Client: A helix-borne arginine stands out among the phenylalanines of this site on a bacterial phospholipid N-methyltransferase. Here are the sequences.

Target: MDKKKNNFLKEFFKERRTVGAIRPSSQSLAKKMLENVNFKNSDVIVEFGPGTGVFTRRIIEEMNPNASLYIFELHSPFYVKLQKEFENDERIQVINDSAADVRKYLKADGKKFADVIISSLPLTNFDRKLTMRILKSAEIALKPEGKYIQFQYSLNARKLLIKIFSSISIQFTANNLPPAFVYTCKKK

Starting minibinder: MTAEELFDFLDKMFIEYIMAGSTDKEVNRLFEKLIKLYNKLEAGDTSHQKEIEETRQKLYKKVMENQ

A model of the two together, with the target as the first chain:
Amino acid sequence: MDKKKNNFLKEFFKERRTVGAIRPSSQSLAKKMLENVNFKNSDVIVEFGPGTGVFTRRIIEEMNPNASLYIFELHSPFYVKLQKEFENDERIQVINDSAADVRKYLKADGKKFADVIISSLPLTNFDRKLTMRILKSAEIALKPEGKYIQFQYSLNARKLLIKIFSSISIQFTANNLPPAFVYTCKKK
Amino acid sequence: MTAEELFDFLDKMFIEYIMAGSTDKEVNRLFEKLIKLYNKLEAGDTSHQKEIEETRQKLYKKVMENQ
């Protein structure tokens, strides 16, 4: 029983991750992810795992002219495309390295904190140790009361997020295929 | 009902819903409503317990009917 349920869930979420990267419903998810971001007062913005950049382009549309955007993409083909696309925008750095190293890159650029972190990383697909390193690094990188905003296709990420963040609000968006959950997590 | 109990219910119902393999607009609406109530409960607002229980029962019934 538990093996069949666990195996089904692994395949369901794996398939949804692969299929849903560039779809019309991704625009609705992007809107939901970003609706609680105070872009006017966010000078240091971080994105984890943008993939093809659907959320990235919306962040750029909304960010204030003096803000900085740091994008962590470990998948080299996506990194190359995004770096080329944004190479002429001085506000944007595309970084081909792990999100676990976010503080290193912010510090090297003279930034003490991120105001907001927006993540598309498949948290439940990584080994537990890597996931916790990424989440811990993100929490430390955030300013007091800063927000970590994460989407997932399941509710099981709450278990990981509550270990790190002080409060978590969940939004369900049924207009996506598959449906998605947006976690808005606050640093203490 | 505590926020943790409501969360466990939501998690269980979502798994049953996706394992059934069908889409249902009423189930989606009930999930969205109950998650909004969950967020209020998690933030310490205990004034919606009756609505939580009514919505929970309706969601349970709908998810199990689609099995």
């Amino acid at each position: 029983m538990d093996k069949k349920k666990n195996n089904f869930l692994k395949e369901f979420f794996k398939e949804r991750r692969t299929v849903g990267a560039i779809r019309p419903s991704s625009q609705s998810l992007a809107k939901k992810m970003l609706e609680n971001v105070n872009f006017k007062n966010s000078d240091v913005i971080v994105e984890f795992g943008p993939g093809t950049g659907v959320f990235t382009r919306r962040i750029i549309e909304e960010m204030n002219p003096n803000a900085s955007l740091y994008i962590f993409e470990l998948h080299s083909p996506f990194y190359v495309k995004l770096q080329k696309e944004f190479e002429n925008d001085e506000r944007i750095q595309v970084i081909n390295d792990s999100a676990a190293d976010v503080r290193k890159y912010l510090k090297a650029d003279g930034k003490k904190f991120a105001d907001v972190i927006i993540s598309s990383l498949p948290l439940t697909n990584f080994d537990r140790k890597l996931t916790m390193r990424i989440l811990k690094s993100a929490e430390i990188a955030l300013k007091p009361e800063g927000k970590y905003i994460q989407f997932q296709y399941s509710l099981n990420a709450r278990k990981l997020l509550i270990k790190i963040f002080s409060s978590i609000s969940i939004q369900f968006t049924a207009n996506n295929l598959p449906p998605a959950f947006v976690y808005t997590c606050k640093k203490k | 009902m505590t926020a943790e109990e409501l969360f466990d219910f939501l998690d269980k119902m979502f798994i049953e819903y996706i394992m059934a393999g069908s889409t249902d607009k009423e189930v989606n609406r009930l999930f969205e409503k109950l998650i909004k109530l969950y967020n209020k409960l998690e933030a310490g607002d205990t004034s919606h317990q009756k609505e939580i229980e009514e919505t929970r029962q309706k969601l349970y019934k709908k998810v199990m009917e689609n099995q």

How do they meet?

Consultant: The binder's first helix lies against the target's Phe8, Phe12, Phe13, Leu155 and that arginine, Arg158. Its second helix covers the strand carrying the target's Ile170 and Phe172. All structures and outcomes here are computed predictions, with no laboratory measurement behind them.

Client: The binder's Ser22 sits in a loop, with no steady target contact. Say whether S22G raises predicted binding.

Consultant: It does, and becomes the running best. Gly22 grazes the target's Pro179. The binder's Asn28 gains the target's Phe172, while its Tyr38 loses Ile170. Glycine's flexibility may help the loop settle.

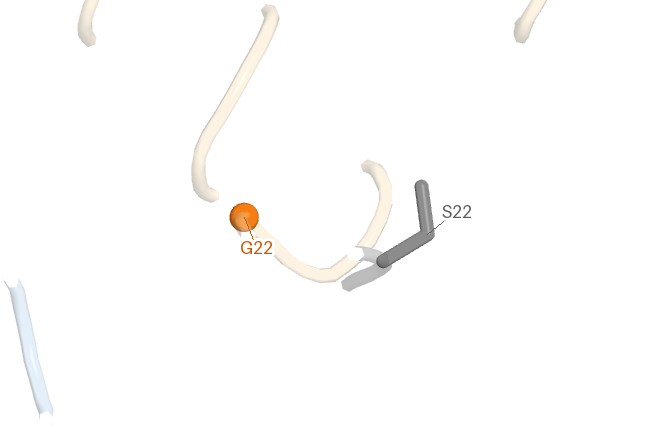
S22G, with the old binder laid onto the new pose and no target residue near enough to draw; close-ups show old side chains gray, new ones orange and target residues blue. Throughout, dashed lines are the polar contacts of just the one model drawn; the text counts only contacts that most of the models share.

Client: Phe7, in the binder's first helix, rests on the target's Leu155 and Arg158. How would binding shift with F7Y?

Consultant: It is predicted to weaken. Tyr7 keeps both contacts, hydrogen-bonds to their backbones and reaches the target's Ile170, but the binder's Phe14 and Asn28 lose the target's Phe172. Accommodating the hydroxyl may pull the binder out of place.

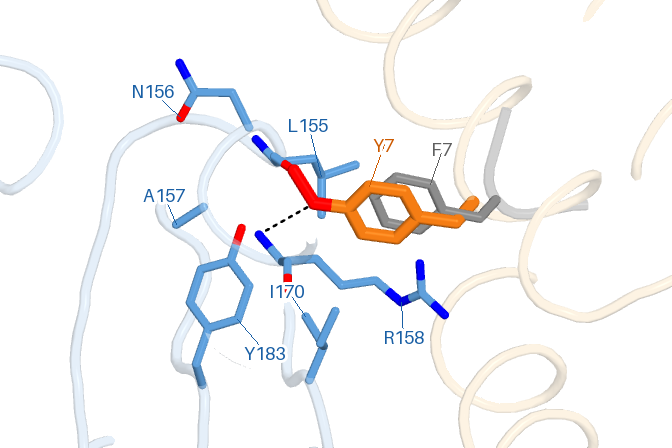
F7Y beside the target's Leu155, Arg158, Ile170 and Tyr183.

Client: Assess whether F7D, replacing that same ring, is likely to gain or lose affinity.

Consultant: It is predicted to lose a great deal, and no reliable pose emerges. Aspartate could in principle pair with arginine, but this spot seems to favor a wholly nonpolar ring.

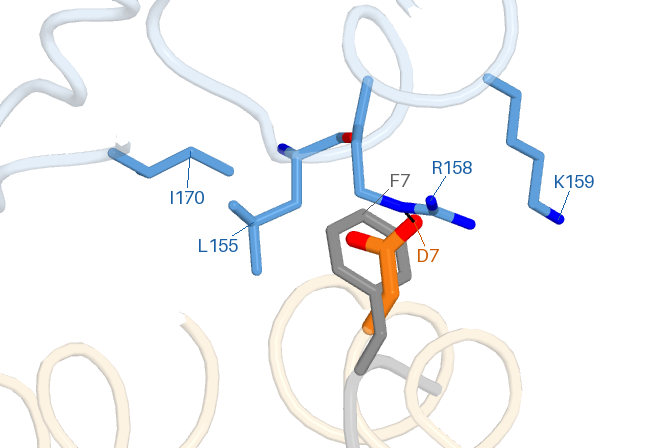
F7D beside the target's Leu155, Arg158, Lys159 and Ile170.

Client: Glu32, in the binder's second helix, only brushes the target's Phe172. How does E32V fare against the running best?

Consultant: Far worse in the predictions, with no dependable placement on the target. So faint an original contact doesn't explain the drop.

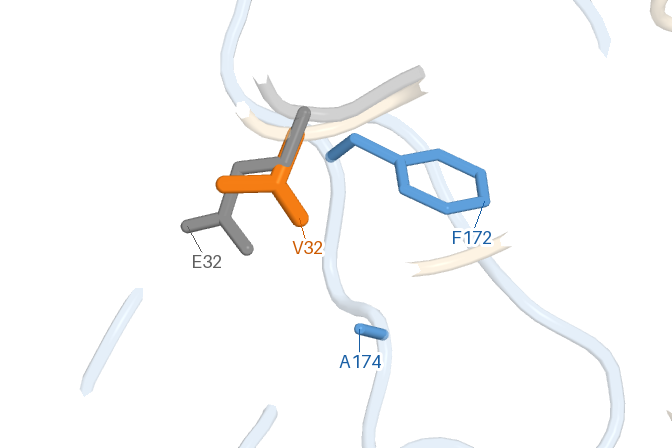
E32V beside the target's Phe172 and Ala174.

Client: The neighboring binder residue, Phe31, lies against the target's Phe172. Does F31V make the binder stickier?

Consultant: No, it is modelled as less sticky. Val31 still touches Phe172, and the binder adds contacts with the target's Ile170 and Phe181 elsewhere. Presumably these cannot replace a broad ring meeting another ring.

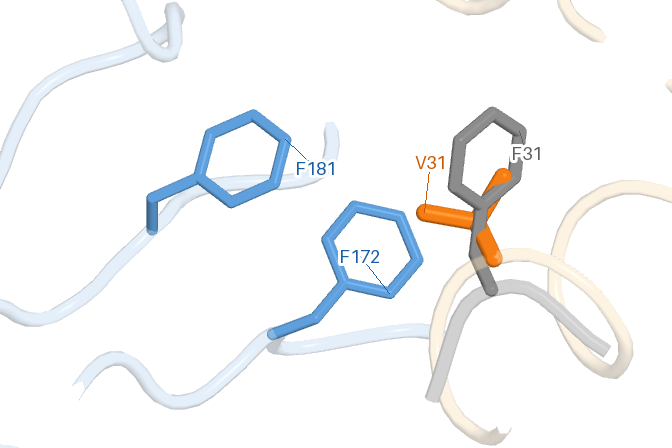
F31V beside the target's Phe172 and Phe181.

Client: Phe14, in the binder's first helix, contacts the target's Phe172, Pro179 and Phe181. Say whether F14V raises binding.

Consultant: It doesn't; predicted binding falls sharply, and the pose becomes uncertain. Valine is probably too small to span that cluster of rings.

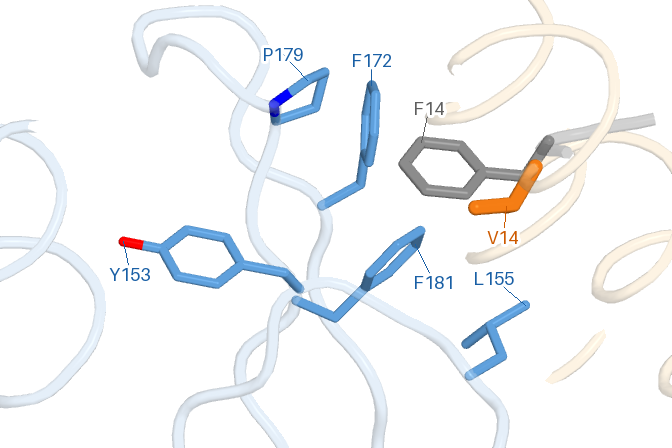
F14V among the target's Tyr153, Leu155, Phe172, Pro179 and Phe181.

Client: Back to the binder's Glu32, at the edge of the target's Phe172. How would binding shift with E32L?

Consultant: It is expected to weaken greatly, again without a trustworthy pose. Leucine suits helices better than valine does, so poor helix formation is unlikely to explain both results.

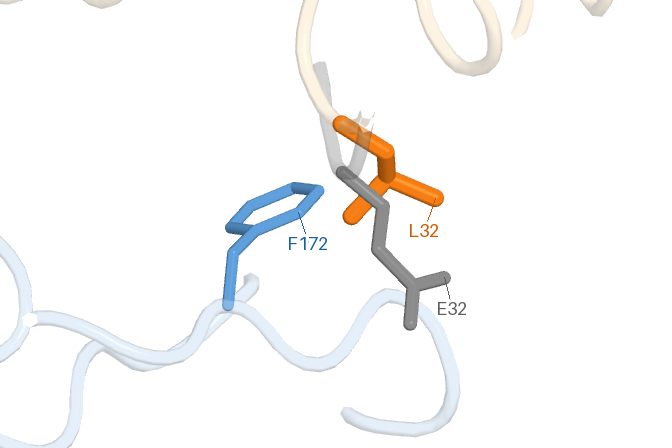
E32L beside the target's Phe172.

Client: Glu42, in the binder's second helix, forms a salt bridge with the target's Arg158. Is E42D likely to gain or lose affinity?

Consultant: It is predicted to gain, and joins S22G in the running best. Asp42 keeps the bridge. The binder's Ile35 picks up the target's Phe181, though its Glu4 loses a bridge to Arg158. The shorter acid may hold the charge pair with less slack.

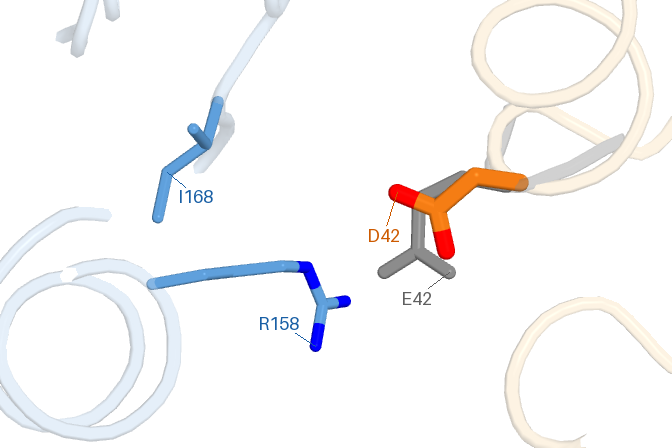
E42D beside the target's Arg158 and Ile168.

Client: On the same helix, the binder's Tyr38 leans on the target's Arg158 and hydrogen-bonds to it. How does Y38F compare with the running best?

Consultant: It fares better in the predictions and is carried forward. Phe38 stays against Arg158 without the hydrogen bond. The ring seems to be what counts, perhaps because Asp42 already gives the arginine a polar partner.

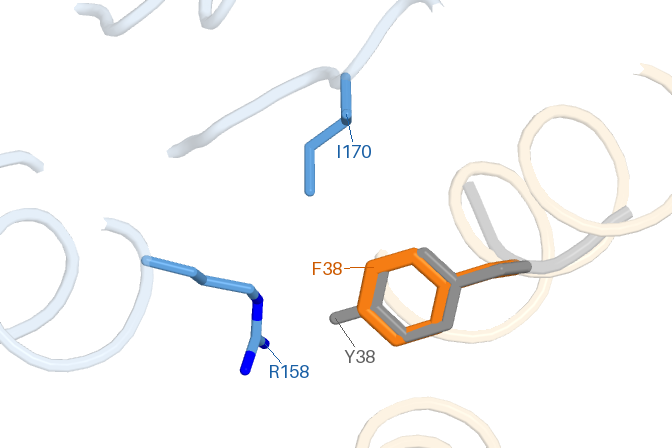
Y38F beside the target's Arg158 and Ile170.

Client: Met19, in the binder's first helix, touches the target's Phe8. Does M19I make the binder stickier?

Consultant: No, it is computed to be about equally sticky, and is not kept. Ile19 also touches Phe8, while the binder's Ile18 loses the target's Phe13 and its Ile35 loses Leu155. One nonpolar chain apparently serves about as well as the other.

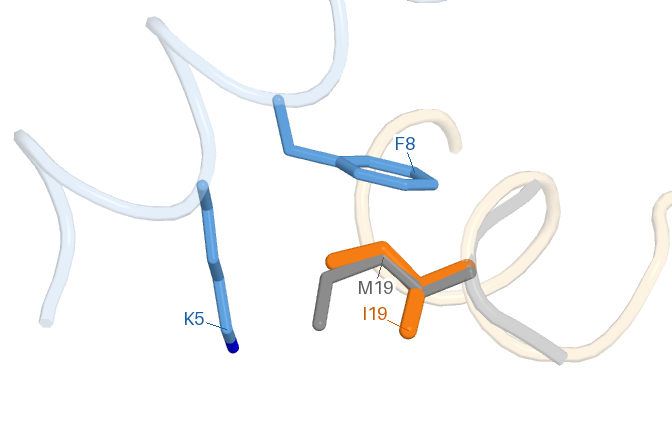
M19I beside the target's Lys5 and Phe8.

Client: The binder still has Glu32 skimming the target's Phe172. Say whether E32Y raises binding.

Consultant: It doesn't; it lowers predicted binding. Tyr32 makes fuller contact with Phe172, but the binder's Ile18 and Ile35 lose the target's Phe13 and Leu155, respectively. Since valine, leucine and tyrosine all trail glutamate, its charge or affinity for water may matter in a way the contacts don't show.

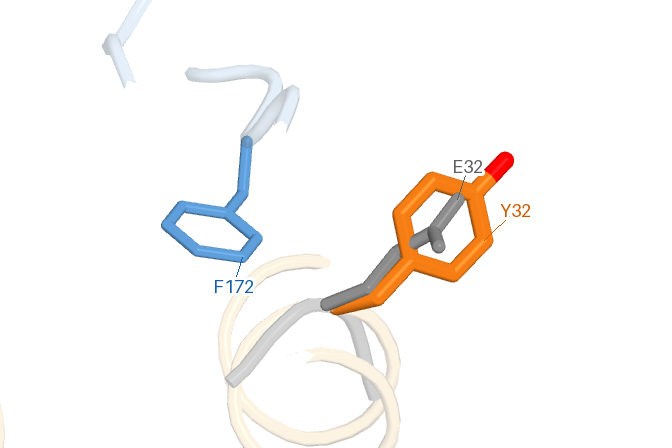
E32Y beside the target's Phe172.

Client: Asn39, in the binder's second helix, sits against the target's Ser169 and Ile170 and hydrogen-bonds to the Ile170 backbone. How would binding shift with N39L?

Consultant: It is predicted to weaken severely, leaving no convincing pose. Leucine is similar in size but its side chain cannot hydrogen-bond, which probably leaves the strand's backbone without a partner.

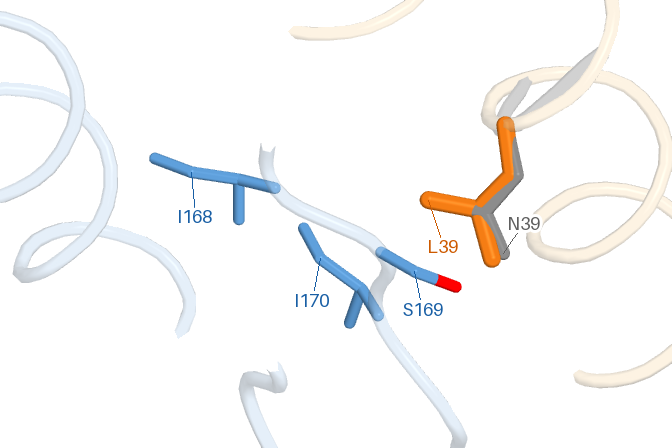
N39L laid onto the earlier design's pose, beside the target's Ile168, Ser169 and Ile170.

Client: Return to the binder's Met19, against the target's Phe8. Assess whether M19K gains or loses affinity.

Consultant: The prediction is a gain, so it enters the running best. Lys19 keeps the Phe8 contact, and the binder's Glu4 regains its salt bridge with the target's Arg158. Lysine may offer the ring a carbon chain, as methionine and isoleucine do, while adding a charged tip suited to water or an aromatic face.

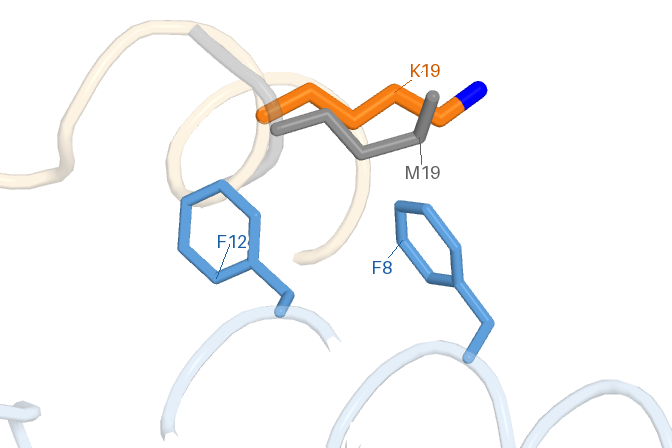
M19K beside the target's Phe8 and Phe12.

Client: Ile35, in the binder's second helix, nestles against the target's Ile170, Phe172 and Phe181. How does I35V fare?

Consultant: About equally in the predictions, so Ile35 stays. Val35 keeps Ile170 and Phe172 and trades Phe181 for the target's Gln171, while the binder's Thr23 loses the target's Leu177. Either branched nonpolar side chain seems adequate.

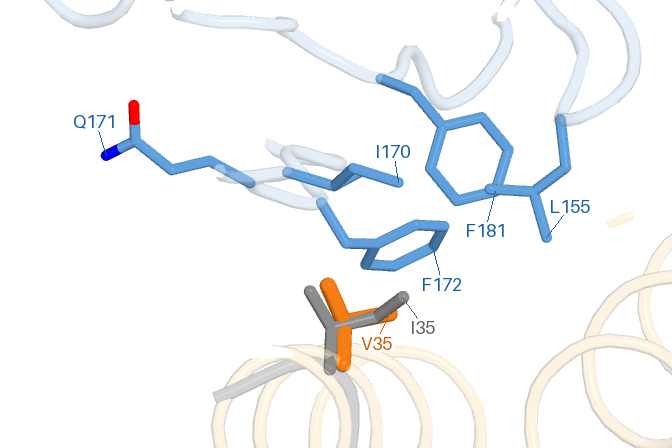
I35V among the target's Leu155, Ile170, Gln171, Phe172 and Phe181.

Client: The binder's Phe14 still spans the target's Phe172, Pro179 and Phe181. Does F14I make it stickier?

Consultant: No, it is predicted to be far less sticky. Ile14 reaches only Phe181, and the binder's Glu4 loses its bridge to the target's Arg158. As with valine, a compact branched chain apparently lacks the ring's reach.

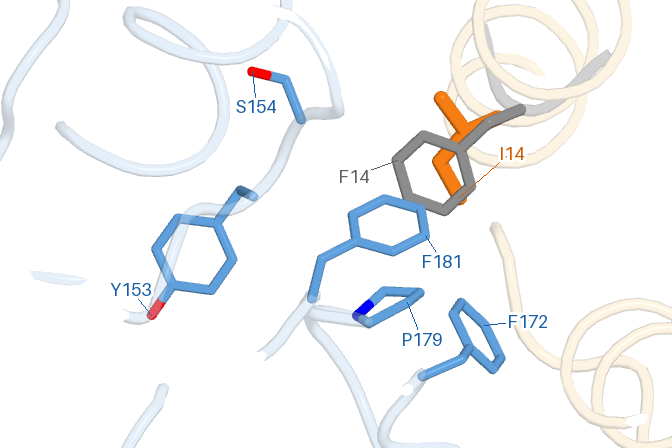
F14I among the target's Tyr153, Ser154, Phe172, Pro179 and Phe181.

Client: Lys61, in the binder's third helix, has no lasting contact with the target. Say whether K61E raises binding.

Consultant: It doesn't; predicted binding is flat, and the mutation is not kept. Glu61 makes no steady contact either, although the binder's Thr23 loses the target's Leu177. The reversed charge is probably too remote to matter.

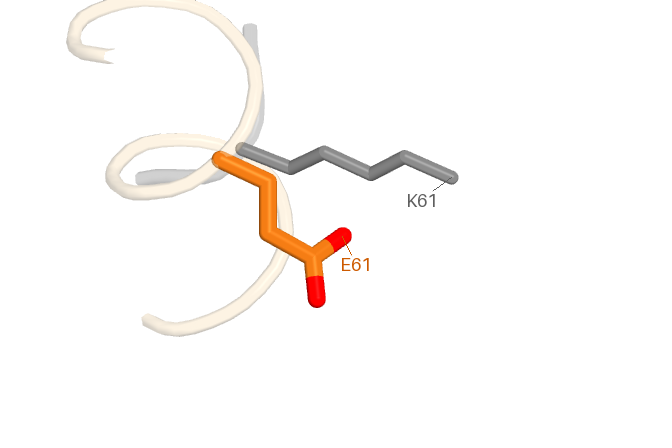
K61E, with no target residue near enough to draw.

Client: Which design comes out best overall?

Consultant: The one carrying M19K+S22G+Y38F+E42D. It is predicted to bind far better than the starting design, with a confidently modelled interface.

Final sequence: MTAEELFDFLDKMFIEYIKAGGTDKEVNRLFEKLIKLFNKLDAGDTSHQKEIEETRQKLYKKVMENQ

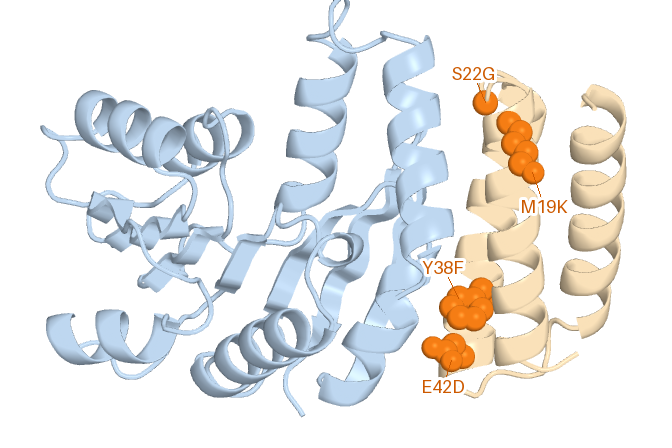
The whole final complex, with the target pale blue, the binder pale orange and side chains that differ from the start as orange spheres.

Client: What does this target want from a binder?

Consultant: The predictions favor phenylalanine at binder positions 14 and 31 against the target's Phe172, with the former also reaching Pro179 and Phe181. A branched nonpolar residue at binder position 35 completes that patch. Around the target's Arg158, they favor the binder's Phe7 and Phe38 for packing and Asp42 for a salt bridge. The target's Ile170 backbone calls for a hydrogen-bonding partner, supplied by the binder's Asn39. At the margins, they favor the binder's Lys19 against the target's Phe8, and Gly22 in the binder's loop.

In the binder, they argue against shrinking the rings at 14 and 31, putting a hydroxyl or an acid at 7, and replacing Glu32 or Asn39 with hydrophobic side chains. Extra contacts or hydrogen bonds alone do not ensure better predicted binding.